Antibody variants against the RNA-binding protein KhpA

The surface of KhpA covered by this antibody Fv was mostly helical. It ran from the start of the chain, where acidic and hydrophobic side chains sit together, across to a later helix rich in alanine and valine. Nothing was measured in a laboratory: every structure and outcome here was computed.

Target sequence: MEELLITLVTGLVEDKAAVQVQKDEPNEEGVTVYHIHVAADDMGRVIGKQGRIAKAIRTVMRAAAVRVGEKIQVDID

Starting design: VH: EVQLVESGGGLVQPGGSLRLSCAASGYTFGKHAQHWVRQAPGKGLEWIGGIFSAVGLAIFSPKFKGRFTISADTSKNTAYLQMNSLRAEDTAVYYCARYLSTSGLGYWGQGTLVTVSS VL: DIQMTQSPSSLSASVGDRVTITCRASSSVSSSFLHWYQQKPGKAPKLLIYSASSLQSGVPSRFSGSRSGTDFTLTISSLQPEDFATYYCQQLSNEWTFGQGTKVEIK

Numbering runs sequentially along each chain, without an antibody numbering scheme. Binder residues are marked heavy-chain or light-chain, and unmarked residues belong to the target. Each variant was made from, and compared with, the best design so far.

1. Proline went in place of heavy-chain Thr102, which lay against Glu2 and Ile6 from CDR-H3. Histidine went in place of light-chain Val29, which grazed Ala17, and serine in place of light-chain Asn94, which grazed Thr10 and Lys16. The set was predicted to be tolerated, with no clear change, and the starting design was kept. The proline only brushed Glu2 and the histidine only brushed Lys16 and Ala17, while the serine made a backbone hydrogen bond with Thr10. Gains and losses may have cancelled.

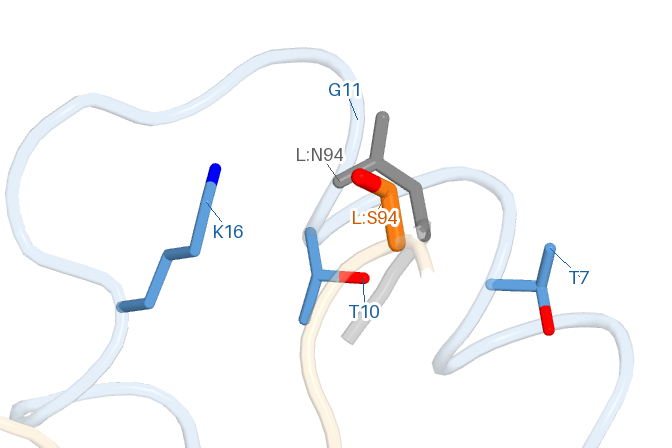
Serine in place of light-chain Asn94 near Thr7, Thr10, Gly11 and Lys16, with the old side chain gray, the new one orange and target residues blue. Here and below, any dashes link polar atoms that lie close in one sampled model; only those that persist from model to model count as bonds in the text.

2. This variant had tyrosine in place of heavy-chain Ala54, which touched Ala64 and made a backbone hydrogen bond with Arg67, and aspartate in place of heavy-chain Ser101, a hydrogen-bond partner of Glu2. It also had threonine in place of light-chain Ser93 and histidine in place of light-chain Asn94, both near Lys16. Predicted affinity fell. The tyrosine added contacts with Leu4 and Val68, and both light-chain newcomers touched Lys16, but the Glu2 bond was gone. Repulsion between aspartate and glutamate may have contributed.

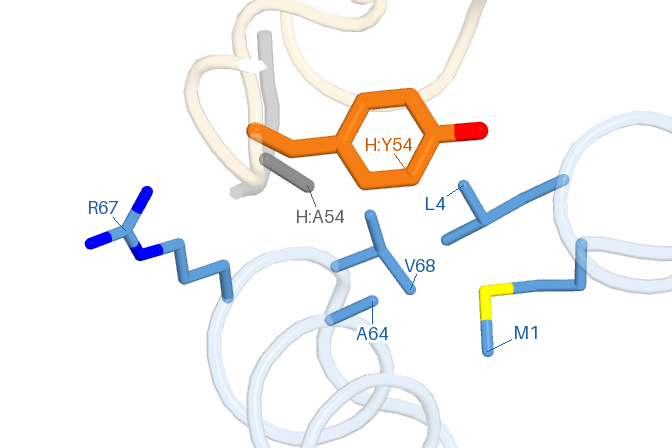
Tyrosine in place of heavy-chain Ala54, with Leu4, Ala64, Arg67 and Val68.

3. Serine went in place of heavy-chain Tyr99, which skimmed Glu3, and threonine in place of heavy-chain Ser103, which had no lasting contact. In CDR-L3, tyrosine went in place of both light-chain Leu92, also without lasting contact, and light-chain Asn94, at the edge of Thr10 and Lys16. The predicted effect was positive, and all four substitutions were carried forward. The serine hydrogen-bonded to Glu3, and the threonine brushed Ile6. Light-chain Tyr92 covered Ile6 and Thr10, and light-chain Tyr94 covered Thr7, Thr10 and Gly11. Flat rings suit a helix face with such short side chains, though the new bond may have mattered as much.

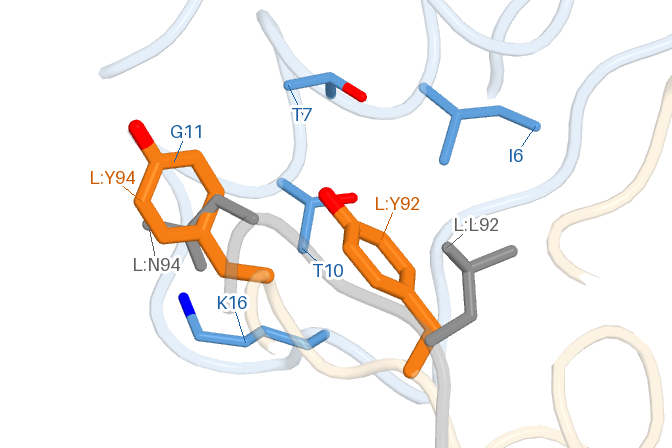
Tyrosines in place of light-chain Asn94 and Leu92, with Ile6, Thr7, Thr10 and Gly11.

4. Serine was tried in place of heavy-chain Gly30, which grazed Val68, and in place of heavy-chain Thr103, which grazed Ile6. Proline went in place of heavy-chain Val55, which nestled against Leu4, Val60, Ala63 and Ala64. The variant was a poorer predicted binder. The proline missed Ala63, and neither serine made a firm contact. Heavy-chain Thr28 left Val68, and heavy-chain Lys31 lost its backbone bond with Met1. Despite small gains elsewhere, the heavy chain seemed less well seated.

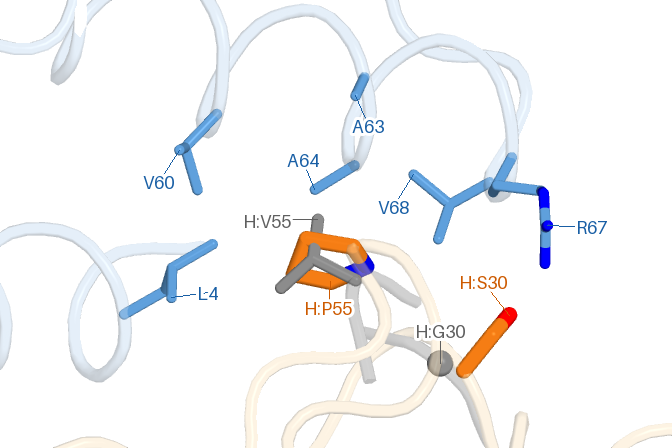
Proline in place of heavy-chain Val55 and serine in place of heavy-chain Gly30, with Leu4, Val60, Ala63, Ala64 and Val68.

5. Lysine went in place of heavy-chain Ala54, beside Ala64 and Arg67. Glycine went in place of light-chain Tyr92, which covered Ile6 and Thr10, and methionine in place of light-chain Trp96, which leaned on Glu3. The changes were predicted to be severely damaging, and no reliable complex emerged. Losing both rings, or setting a positive charge near Arg67, could have been responsible.

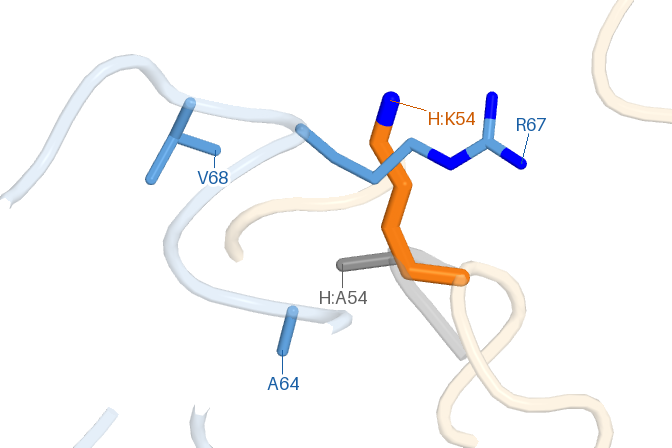
Lysine in place of heavy-chain Ala54, with Ala64, Arg67 and Val68.

6. Asparagine went in place of heavy-chain Gly30, near Val68, and glutamine in place of heavy-chain Lys31, which touched Val68 and bonded to the Met1 backbone. Lysine went in place of heavy-chain Leu57, which skimmed Leu4 and Leu8. Predicted affinity fell steeply, and the binding position became uncertain. A charge beside the target's leucines may have been costly, but there were no dependable contacts to check.

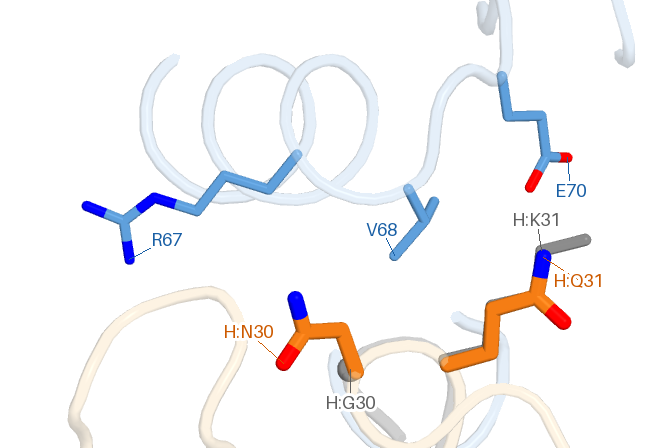
Glutamine in place of heavy-chain Lys31 and asparagine in place of heavy-chain Gly30, with Arg67, Val68 and Glu70.

7. This variant had leucine in place of heavy-chain Val55, on the hydrophobic patch around Leu4 and Ala64, and alanine in place of heavy-chain Ser101, which now rested on Glu2. Tyrosine stood in place of light-chain Ser28, which grazed Ala17. It was predicted to bind far more weakly. The leucine lost Val60, but the alanine kept Glu2 and the tyrosine settled on Ala17. These modest shifts did not explain so large a fall.

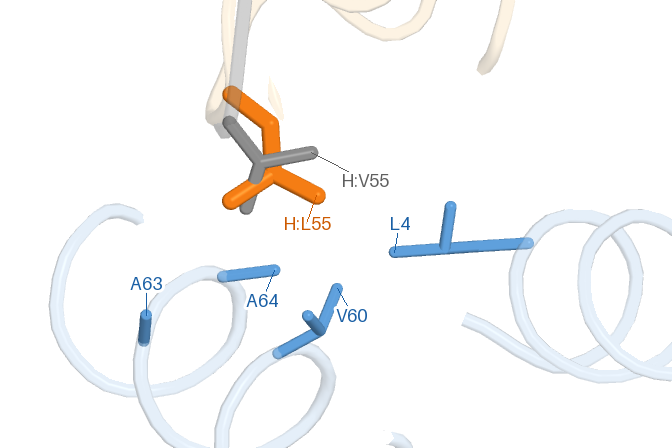
Leucine in place of heavy-chain Val55, with Leu4, Val60, Ala63 and Ala64.

8. Proline went in place of both heavy-chain Val55, on the Leu4 patch, and light-chain Trp96, against Glu3. Serine went in place of light-chain Tyr92, over Ile6 and Thr10. The predicted effect was strongly negative, with no trustworthy placement on the target. As in variant 5, two CDR-L3 rings had been removed together, and the prolines may also have distorted their loops.

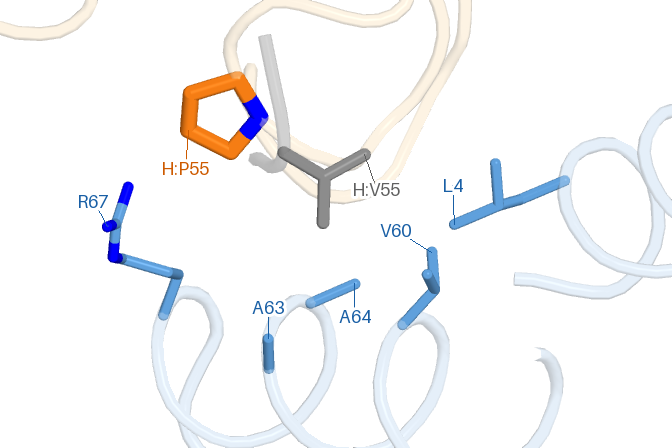
Proline in place of heavy-chain Val55, laid onto the earlier design's pose, with Leu4, Val60, Ala63 and Ala64.

9. Threonine went in place of heavy-chain Gly30, near Val68, glycine in place of heavy-chain Ala54, against Ala64, and tryptophan in place of light-chain Tyr92, on Ile6 and Thr10. The result was a much poorer predicted binder whose position could not be settled. The glycine removed a methyl group, and the tryptophan added bulk. Both sites may have needed a close fit, since larger and smaller replacements alike had now appeared in poorer variants.

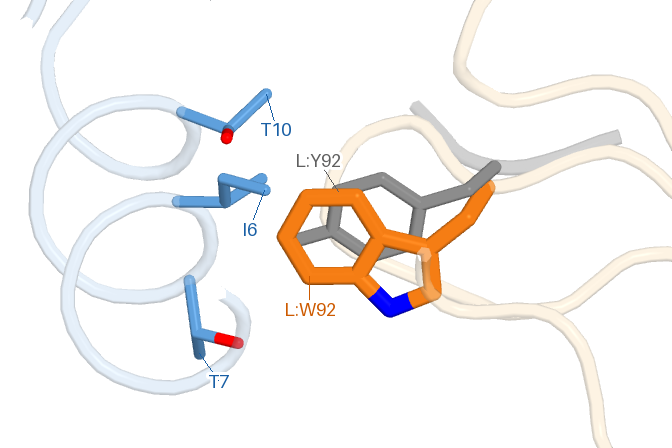
Tryptophan in place of light-chain Tyr92, with Ile6, Thr7 and Thr10.

10. Phenylalanine went in place of heavy-chain Thr28, which touched Val68, and in place of light-chain Tyr94, which covered Thr7, Thr10 and Gly11. Isoleucine went in place of heavy-chain Phe52, which spanned Glu3, Leu4 and Thr7. The combination was predicted to be very damaging and gave no credible arrangement. A branched side chain probably could not replace that central ring, though the lost tyrosine hydroxyl or the bulk near Val68 might also have counted.

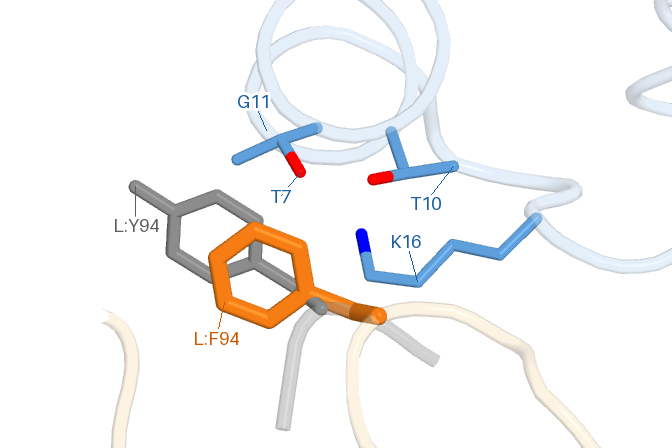
Phenylalanine in place of light-chain Tyr94, with Thr7, Thr10, Gly11 and Lys16.

11. Histidine went in place of heavy-chain Ser101, against Glu2, and alanine in place of heavy-chain Gly104, which made no lasting contact. Tyrosine went in place of light-chain Trp96, which leaned on Glu3. Predicted affinity rose, and this became the best design so far. Neither new heavy-chain residue held a contact, but the tyrosine hydrogen-bonded to Glu3. A hydroxyl donor suits a carboxylate, so this was the likeliest source of the gain, although it was not tested alone.

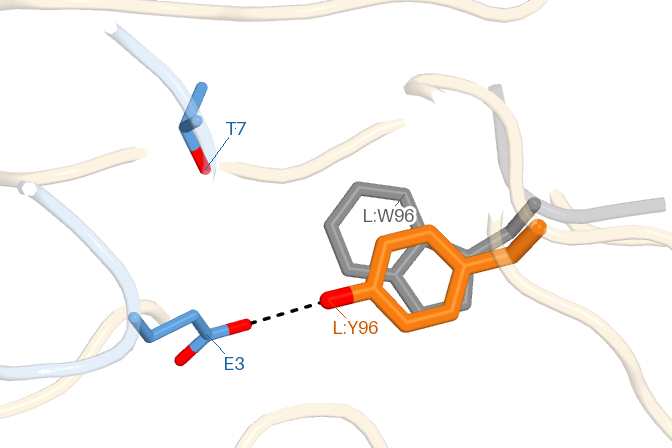
Tyrosine in place of light-chain Trp96, with Glu3 and Thr7.

12. Leucine went in place of heavy-chain Lys31, which met Met1 and Val68, and serine in place of heavy-chain His35, a hydrogen-bond partner of Glu3. Asparagine went in place of light-chain Ser28, near Ala17. The variant was predicted to bind much more weakly. The leucine preserved the old contacts and the asparagine touched Ala17, but the serine fell short of Glu3. Light-chain Tyr92 traded its Thr10 contact for a bond to Thr7. Losing a partner for Glu3 was a plausible cause of the decline.

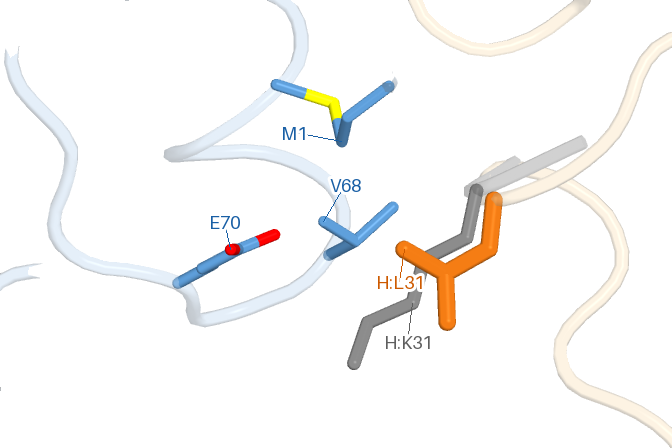
Leucine in place of heavy-chain Lys31, with Met1, Val68 and Glu70.

13. Phenylalanine went in place of heavy-chain His35, bonded to Glu3, and proline in place of heavy-chain Ser53, which had no lasting contact. Glutamate went in place of heavy-chain Thr103, which grazed Ile6, and methionine in place of light-chain Phe33, which lay on Ile6 and Val19. Predicted affinity dropped sharply, leaving no dependable complex. Phenylalanine cannot donate the bond to Glu3, and another acid near Glu2 and Glu3 may have added repulsion.

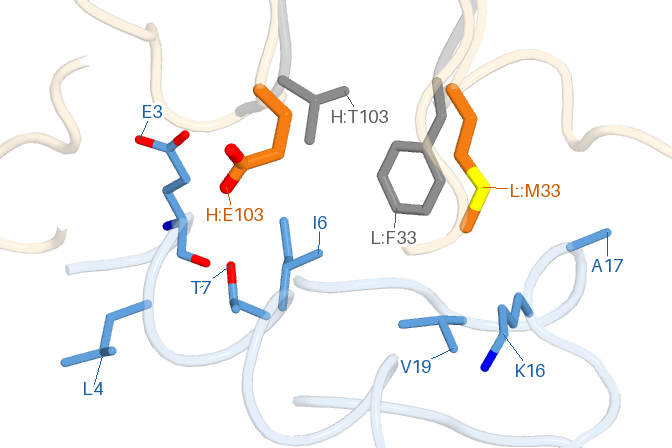
Methionine in place of light-chain Phe33 and glutamate in place of heavy-chain Thr103, laid onto the earlier design's pose, with Glu3, Ile6 and Val19.

14. This variant had leucine in place of heavy-chain Gly30, which grazed Val68. It also had aspartate in place of heavy-chain Gly56 and tyrosine in place of light-chain Glu95, neither of which steadily touched the target. The set was predicted to be advantageous and was carried forward. Only the leucine made contact, lying against Arg67, whose long stem offers a hydrophobic surface. Heavy-chain Ser53 gained a backbone hydrogen bond with Arg67 and heavy-chain Thr102 reached Glu3, while heavy-chain Thr28 left Val68. A firmer hold on Arg67 may have helped, as may indirect effects of the other substitutions.

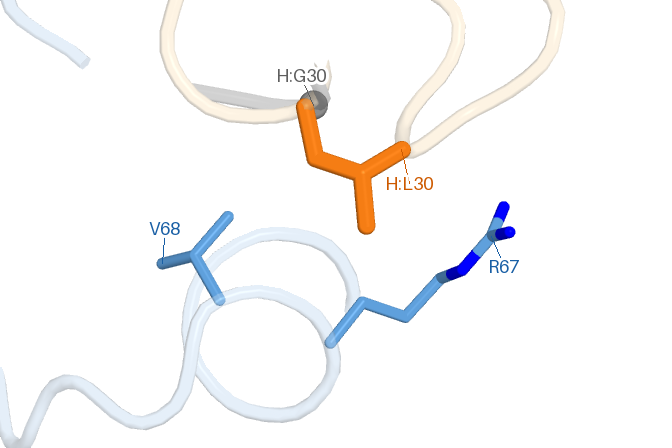
Leucine in place of heavy-chain Gly30, with Arg67 and Val68.

15. Tyrosine went in place of heavy-chain His32, which made no lasting contact, and proline in place of heavy-chain Val55, then on Leu4, Val60 and Ala64. Asparagine went in place of light-chain Tyr94, over Thr7, Thr10 and Gly11. The predicted effect was negative. The new tyrosine found no contact, the proline missed Ala64, and the asparagine touched only Lys16. Heavy-chain Ala54 lost its backbone bond with Arg67. Reduced cover on both helices probably accounted for the result.

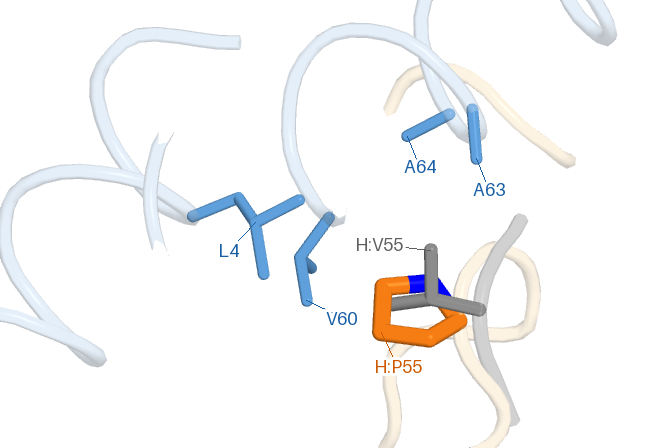
Proline in place of heavy-chain Val55, with Leu4, Val60, Ala63 and Ala64.

The best design overall was variant 14, which included the substitutions of variants 3 and 11. It was a far better predicted binder than the starting design, with a confidently modelled interface.

Final design: VH: EVQLVESGGGLVQPGGSLRLSCAASGYTFLKHAQHWVRQAPGKGLEWIGGIFSAVDLAIFSPKFKGRFTISADTSKNTAYLQMNSLRAEDTAVYYCARSLHTTALGYWGQGTLVTVSS VL: DIQMTQSPSSLSASVGDRVTITCRASSSVSSSFLHWYQQKPGKAPKLLIYSASSLQSGVPSRFSGSRSGTDFTLTISSLQPEDFATYYCQQYSYYYTFGQGTKVEIK

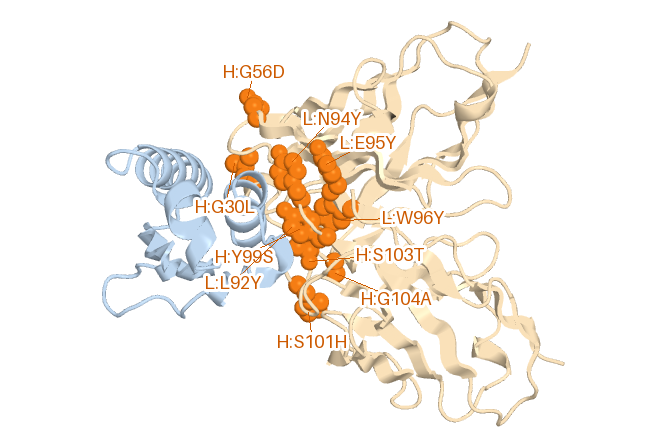
The whole final complex, with the target pale blue, the binder pale orange and side chains that differ from the start as orange spheres.

Because substitutions always came in groups, the preferences at single positions remained inferences. The predictions favored hydrogen-bond donors around Glu3, supplied by heavy-chain His35, heavy-chain Ser99 and light-chain Tyr96. Along the helix face from Leu4 to Gly11, they favored aromatic cover from heavy-chain Phe52 and light-chain Phe33, Tyr92 and Tyr94. Near Val60 and Ala64 they favored the compact hydrophobic side chains of heavy-chain Ala54 and Val55. At Arg67 they favored backbone hydrogen bonds and the hydrophobic contact of heavy-chain Leu30.

The predictions weighed against removing a donor from Glu3, adding acids to CDR-H3 near Glu2 and Glu3, and stripping the rings from CDR-L3. They also disfavored variants that put proline or leucine in place of heavy-chain Val55, or changed the size of heavy-chain Ala54.